The surface this antibody covers on its target, a YCII-related domain-containing protein, is a patchwork of helices, strands and loops. In the starting Fv, the heavy chain lay mostly against the helices, while the light chain covered the strands and nearby loops. All structures and binding effects described here come from prediction, not measurement.

Target sequence: MRFDQHTVVLLGRPDDPPELPLDAADRIQQAHLAHQAGLVEQGAVLAAGPFLDGDDPRFTGFAVLSVDPQMARELYANDPAVSAGQLVARVLSWQVPEGVLRFAEVPVPTAMLETASGD

Starting Fv: VH: EVQLVESGGGLVKPGGSLRLSCAASGFNISDYNMHWVRQTPEKRLEWVATILAGPDITYFPDSVKGRFTISRDNAKNSLYLQMNSLRAEDTAVYYCARDGISKETGLRVPFLVWGQGTTVTVSS VL: DIVMTQTPLSLSVTPGQPASISCKSSQRLEMLDELDRLNWYLQKPGQSPQLLIYYASNRFSGVPDRFSGSGSGTDFTLKISRVEAEDVGVYYCMQHKFGPYTFGGGTKVEIK

A model of the two together, with the target as the first chain:
Amino acid sequence: MRFDQHTVVLLGRPDDPPELPLDAADRIQQAHLAHQAGLVEQGAVLAAGPFLDGDDPRFTGFAVLSVDPQMARELYANDPAVSAGQLVARVLSWQVPEGVLRFAEVPVPTAMLETASGD
Amino acid sequence: EVQLVESGGGLVKPGGSLRLSCAASGFNISDYNMHWVRQTPEKRLEWVATILAGPDITYFPDSVKGRFTISRDNAKNSLYLQMNSLRAEDTAVYYCARDGISKETGLRVPFLVWGQGTTVTVSS
Amino acid sequence: DIVMTQTPLSLSVTPGQPASISCKSSQRLEMLDELDRLNWYLQKPGQSPQLLIYYASNRFSGVPDRFSGSGSGTDFTLKISRVEAEDVGVYYCMQHKFGPYTFGGGTKVEIK
């Protein structure tokens, strides 16, 4: 059996993140969403979205990337939520049977991204 | 070449104020999280302020919160620490520090680059 | 606050002999990515601190391979396989999992 390999990013919250000033959480969230939208526009993120449910509420979202794991790590190291200690990005390599996944080239609406992840 | 140079230290009386400067070269100060870290006469290292890249969000420990302010001037490529209501326990060498991203691992590394330090003495 | 405890407070080492420094944190330092937010710094006499090891075991670029970091969770160790004169100074561990970021009290390394 032949396989496709994808770079994936698992997003989660630290258990006890740094305390933020009153309005800083909203500003970090808006900056995070803008960063994610930029990665989609550049073609670096092929698909992304929040987890709705799960056994471990620390995990907030998942993304599939078009770049190798090292580049994915660098891109997410620049995420404002990651640099502020509000989000952790774990980079993984994911193997699936050849041809079972196909990514459509459809822009993700900004409103969807603003209501996604970690809210 | 990446470099950080602090200035503005000196002798000040309790209750006084002082403004420290950190001139950055070899990089744009707006692109990196920047910090102040101090070293007491007992040689303890203590973080005292952070300003994030991008959305100029600032953090302080309780020991200085409300008394210290961190800011930057992107046109001058400089970082500032405004220290008000100074106390004897604020006596220290103050370092400017920058985060980085390791090319080998892609990991963000706090306090990767340090300046030379500037001495603040708070004494009657 | 996460308390960082270093031992010993000082070491006097014959040149060419190994040295080992312990750092213990009051809380676990790993996050969801299983990486421990623990850095080691060296402050040589008259100098500012410089990074040696980041995330417990990653040697920073240009740091000699005689330096190694190990450990996980709450217990960490810095080892110098063969101490040289240029290794003299004060070694600090630092956690960056949670603010306030906190340092160990330091370990002074001297040549005897």

Residues are numbered sequentially along each chain, not by an antibody scheme. Each round compared one substitution with the reference, meaning the best design up to that point.

In round one, the heavy-chain p.Leu107Glu variant's predicted grip on the target was looser than before. Leu107, in CDR-H3, had only grazed target Arg73, and the glutamate variant could not be placed reliably. An acid near an arginine sounds attractive, but proximity does not guarantee a salt bridge. Such a faint original contact leaves the loss largely unexplained. Leucine stayed.

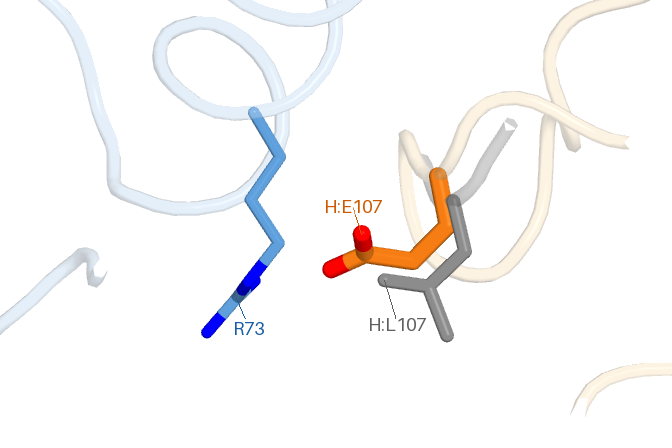
Heavy-chain p.Leu107Glu beside target Arg73, with the old side chain in gray, the new one in orange and the target in blue. Only one of the repeated predictions is pictured each time, with dashes for its possible hydrogen bonds; some don't hold up in repeat predictions, and the text doesn't count them.

Round two brought light-chain p.Leu32Gln, which was predicted to bind far more loosely. This CDR-L1 leucine rested against target Gly12, Arg58 and Phe59, and its backbone hydrogen-bonded to target Arg90. With glutamine, no dependable bound structure emerged. A polar amide probably gives up favorable interactions with water here without finding good replacements.

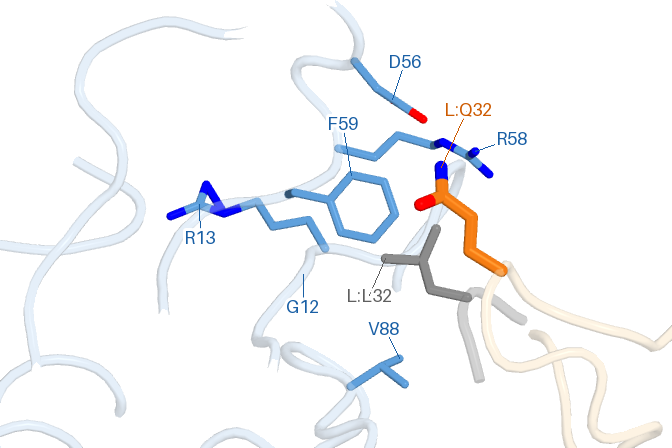
Light-chain p.Leu32Gln, overlaid on the reference pose near target Gly12, Arg58 and Phe59.

At the same position, light-chain p.Leu32Asp made computed binding much weaker, and the antibody's placement again became uncertain. Aspartate branches as leucine does, but it is charged and costly to strip of water, a likely handicap against target Gly12 and Phe59. The starting design remained the reference.

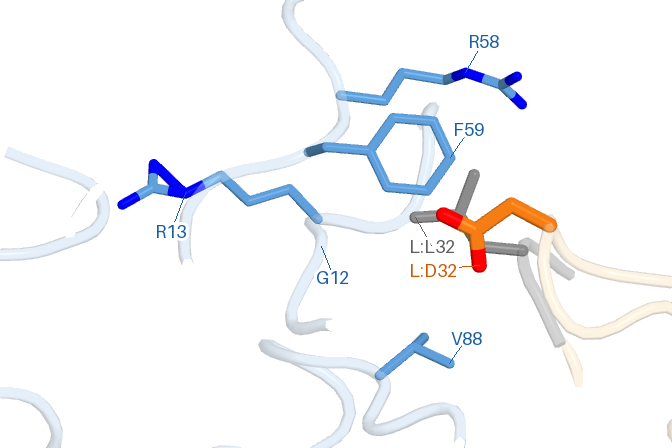
Light-chain p.Leu32Asp, overlaid on the reference pose among target Gly12, Arg58, Phe59 and Val88.

The heavy-chain p.Gly54Val mutant of round four looked like an improvement in the predictions. Gly54, in CDR-H2, had made no consistent contact, whereas valine settled against target Pro80. Its neighbors joined in: heavy-chain Pro55 met target Arg27 and Ile28, and heavy-chain Asp56 formed a salt bridge with that arginine. A small hydrophobic side chain suits a proline ring, and replacing glycine may also have steadied the loop. Val54 was carried forward.

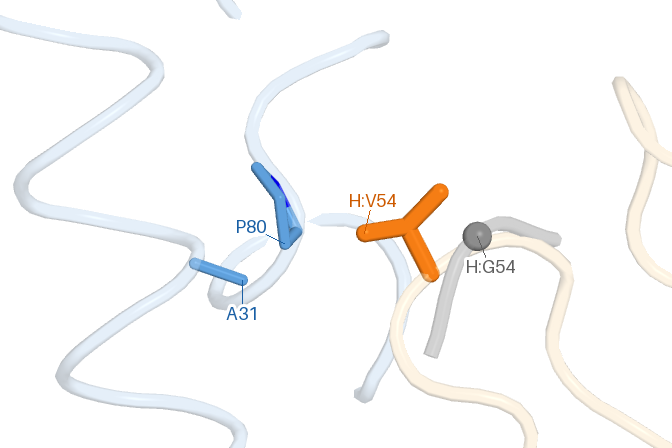
Heavy-chain p.Gly54Val with target Ala31 and Pro80.

With light-chain p.Leu32Ile in place, predicted binding stayed level. In the new reference, leucine touched target Val88 as well as Gly12, Arg58 and Phe59. Isoleucine reproduced all of this, along with the backbone hydrogen bond to target Arg90. Moving the branch point apparently mattered little while the side chain stayed hydrophobic, and the reference kept leucine.

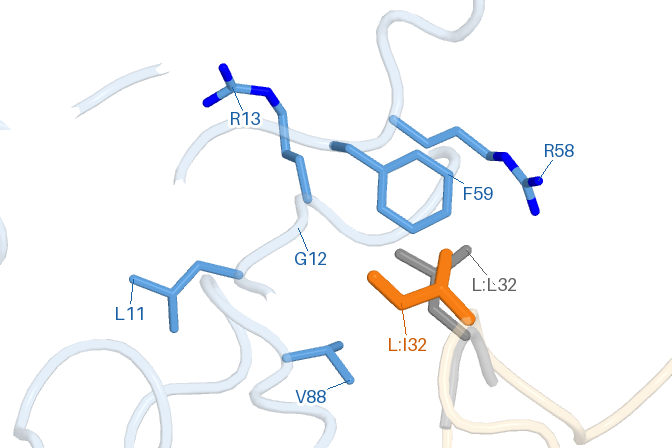
Light-chain p.Leu32Ile among target Gly12, Arg58, Phe59 and Val88.

Round six tested heavy-chain p.Lys103Ser, and its computed affinity matched the reference. By now this CDR-H3 lysine had a salt bridge with target Glu74, in addition to a hydrogen bond from its backbone to target Gln70. Serine kept only the hydrogen bond. The salt bridge thus seemed to be worth little, as is common when water competes for both charges. With nothing gained, lysine stayed.

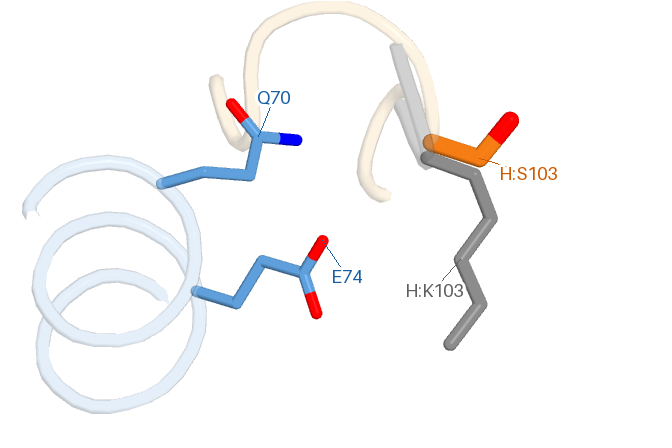
Heavy-chain p.Lys103Ser with target Gln70 and Glu74.

The light-chain p.Leu32Lys variant had a far looser modelled grip. Leucine's contacts with target Gly12, Arg58, Phe59 and Val88 gave way to an unresolved binding arrangement. Lysine has a long hydrocarbon stem, but its charged tip is probably unwelcome on nonpolar surface, particularly beside an arginine. The substitution was dropped.

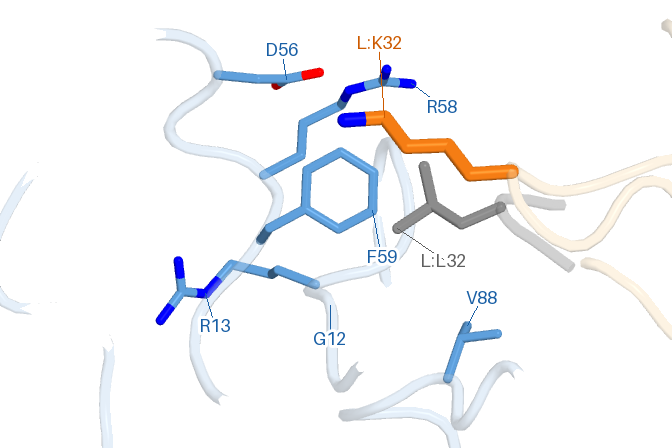
Light-chain p.Leu32Lys, superimposed on the reference pose near target Gly12, Arg58, Phe59 and Val88.

As for heavy-chain p.Lys103Phe, in round eight, it was predicted to bind much more loosely. The backbone hydrogen bond to target Gln70 survived and the salt bridge to target Glu74 vanished, just as with serine, so the contacts do not explain the drop. Perhaps a bulky, rigid ring is harder for this loop to accommodate than a small or flexible polar side chain. Lysine stayed again.

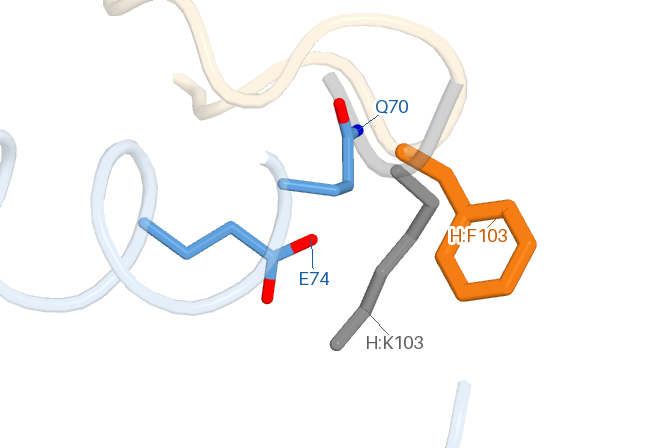
Heavy-chain p.Lys103Phe with target Gln70 and Glu74.

In round nine, light-chain p.Leu32Phe made no real difference to expected binding. The ring kept leucine's contacts with target Gly12, Phe59 and Val88, gave up Arg58, and reached Leu10, Leu11 and Arg90, with the backbone hydrogen bond intact. The site evidently had room for an aromatic group, but touching more of the target brought no advantage, and leucine was retained.

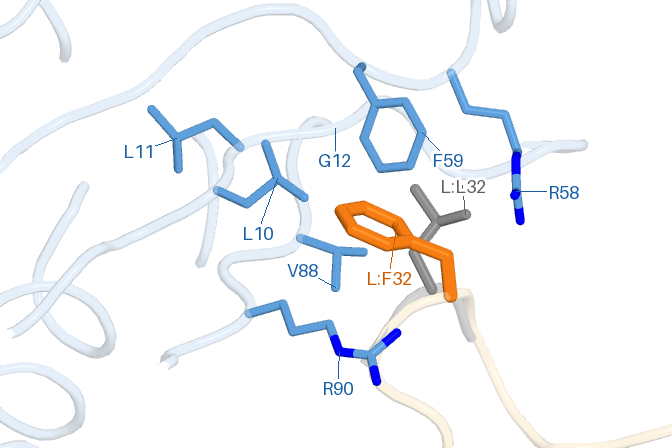
Light-chain p.Leu32Phe among target Leu10, Leu11, Gly12, Phe59, Val88 and Arg90.

With light-chain p.Asp33Leu in place, predicted binding fell sharply. This CDR-L1 aspartate had lain against target Val88 and Arg90, and the leucine variant yielded no trustworthy complex. Although the aspartate showed no salt bridge, its charge may have complemented the arginine or helped shape the loop. The preference for hydrophobic residues next door did not seem to extend here, and Asp33 stayed.

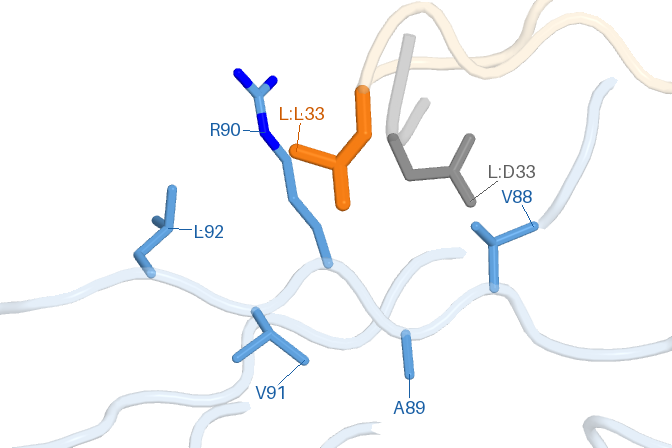
Light-chain p.Asp33Leu, laid over the reference pose beside target Val88, Arg90 and Leu92.

Round eleven tested light-chain p.Leu32Pro, and computed affinity dropped far below the reference. Leucine had used both its side chain, against the patch around target Phe59, and its backbone, against target Arg90. The proline variant had no clear docking position. Proline reaches less far, lacks a backbone NH and restricts loop geometry, so it could have disturbed both interactions. It was set aside.

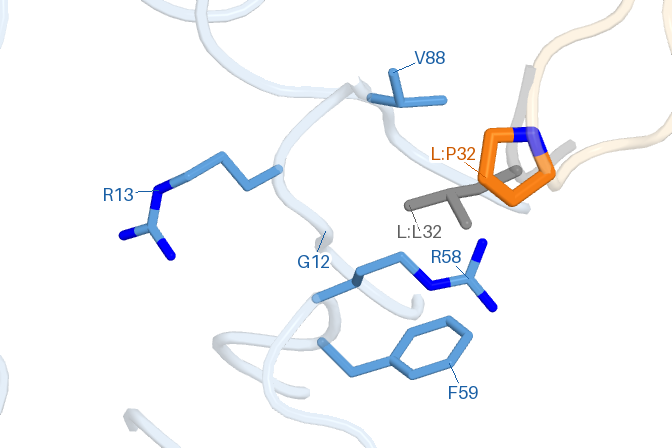
Light-chain p.Leu32Pro, overlaid on the reference pose near target Gly12, Arg58, Phe59 and Val88.

The heavy-chain p.Asn33Trp variant's predicted hold was much looser than the reference's. Asn33, in CDR-H1, had hydrogen-bonded to target Ser83, while the tryptophan variant could not be positioned with any certainty. A large indole probably crowded a spot that accommodated a compact amide. Asparagine was kept.

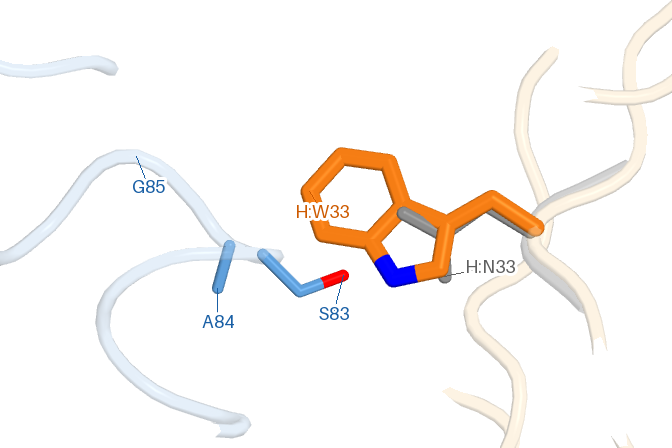
Heavy-chain p.Asn33Trp, superimposed on the reference pose beside target Ser83, Ala84 and Gly85.

Round thirteen brought light-chain p.Phe98Lys, which was predicted to bind more tightly. The CDR-L3 phenylalanine had leaned on target Asp16 without offering anything to its charge. Lysine preserved the contact and added a salt bridge, the likeliest source of the gain. Elsewhere, heavy-chain Tyr59 picked up target Pro18 and a hydrogen bond to the backbone of target Ala84, while heavy-chain Arg108 lost touch with target Ser83. Lys98 joined Val54 in the reference.

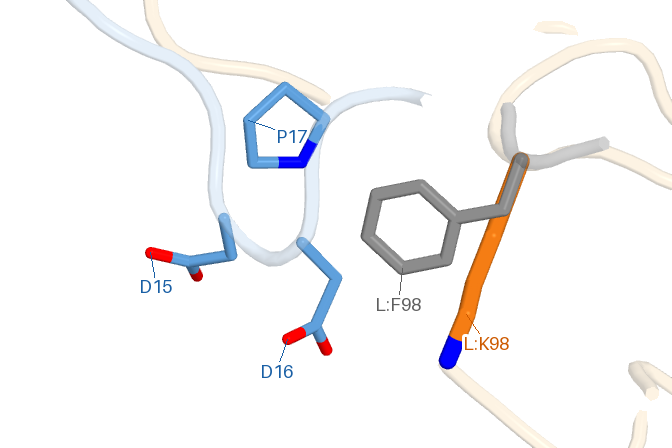
Light-chain p.Phe98Lys with target Asp15, Asp16 and Pro17.

Light-chain p.Leu32Arg made modelled binding far weaker. Leucine had still been nestled against target Gly12, Arg58 and Phe59, and arginine left no convincing bound arrangement. Since aspartate, lysine and neutral glutamine had also fared badly, polarity is a better explanation than repulsion from target Arg58 alone. The reference was unchanged.

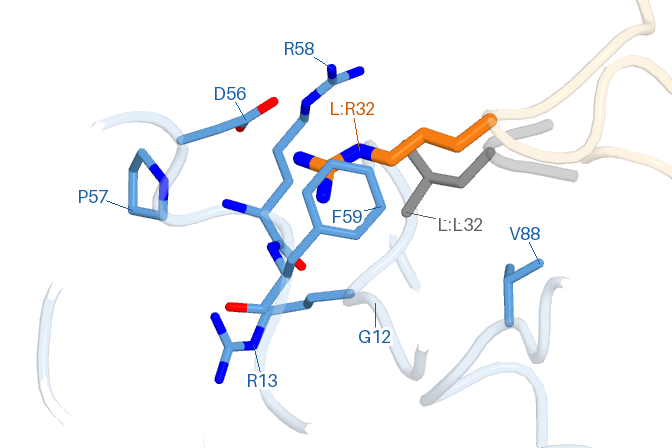
Light-chain p.Leu32Arg, laid over the reference pose near target Gly12, Asp56, Arg58 and Phe59.

The heavy-chain p.Gly106Ile mutant looked like a big step backward in the predictions. This CDR-H3 glycine had skimmed target Gln70, Arg73, Glu74 and Ala77. Isoleucine pressed against Arg73 and Glu74, but heavy-chain Ile101 lost its contact with Glu74, and heavy-chain Lys103 lost both its hydrogen bond and its salt bridge. New contacts, from heavy-chain Asn33 and Arg108 to target Ser83 and from heavy-chain Ile57 to target Arg27, did not compensate. The added bulk probably shifted the loop on the helix, and glycine stayed.

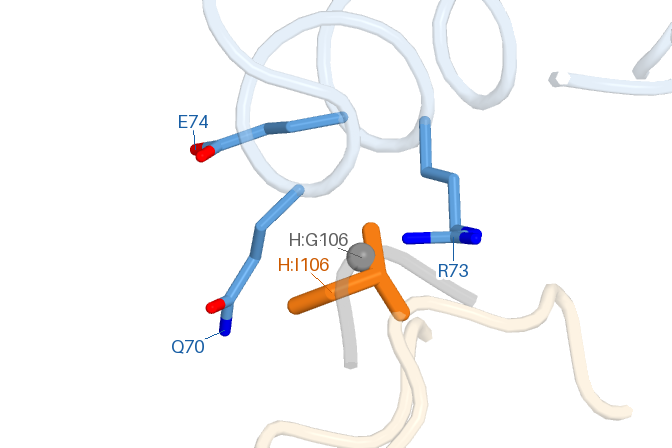
Heavy-chain p.Gly106Ile with target Gln70, Arg73 and Glu74.

With heavy-chain p.Pro55Leu in place, predicted binding rose. In CDR-H2, proline had touched target Arg27 and Ile28. Leucine instead covered target Ala24 and Arg27, while heavy-chain Val54 took over Ile28 and heavy-chain Tyr59 hydrogen-bonded to the backbone of target Glu19. The heavy chain also gave up the Asn33 hydrogen bond, the Asp56 salt bridge and the contact between Ile57 and target Ala24. A longer hydrophobic side chain on a freer backbone may have seated the loop better. Leu55 was kept.

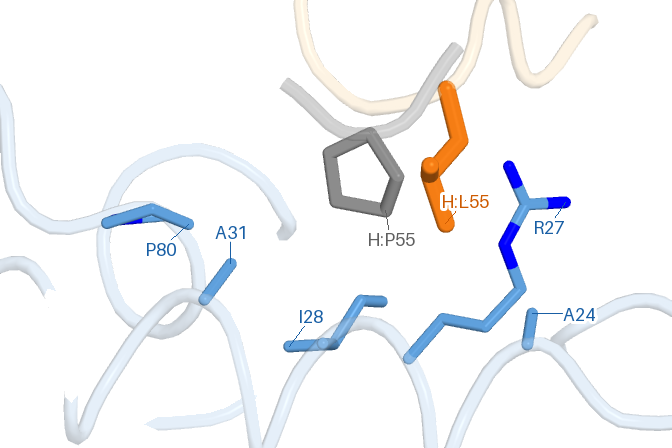
Heavy-chain p.Pro55Leu with target Ala24, Arg27, Ile28 and Pro80.

The best design overall combined heavy-chain p.Gly54Val/p.Pro55Leu with light-chain p.Phe98Lys. Its predicted binding was far better than that of the starting Fv, and its interface was modelled with confidence.

Final Fv: VH: EVQLVESGGGLVKPGGSLRLSCAASGFNISDYNMHWVRQTPEKRLEWVATILAVLDITYFPDSVKGRFTISRDNAKNSLYLQMNSLRAEDTAVYYCARDGISKETGLRVPFLVWGQGTTVTVSS VL: DIVMTQTPLSLSVTPGQPASISCKSSQRLEMLDELDRLNWYLQKPGQSPQLLIYYASNRFSGVPDRFSGSGSGTDFTLKISRVEAEDVGVYYCMQHKKGPYTFGGGTKVEIK

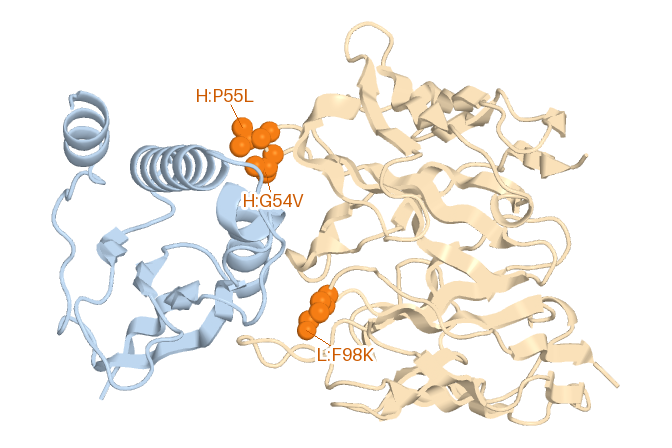
The whole final complex, with the target in pale blue, the antibody in pale orange and the side chains that differ from the start as orange spheres.

For this target, the predictions favor hydrophobic side chains in two places. One is light-chain position 32, against target Gly12, Phe59 and Val88, where leucine, isoleucine and phenylalanine served about equally, and polar residues, charged residues and proline are best avoided. The other is heavy-chain positions 54 and 55, where valine and leucine covered target Ala24, Arg27, Ile28 and Pro80. Charge has its places too: the predictions favor lysine over phenylalanine at light-chain 98, opposite target Asp16, and aspartate over leucine at light-chain 33, beside target Arg90.

Along the target helix bearing Gln70, Arg73 and Glu74, they favor a close-lying CDR-H3, which in the final design hydrogen-bonded through the backbones of heavy-chain Lys103, Thr105 and Gly106, flanked by Ile101 and Leu107. On the heavy chain, that means keeping glycine at 106, leucine rather than glutamate at 107, and lysine or serine rather than phenylalanine at 103, while sparing CDR-H1 position 33 the bulk of tryptophan.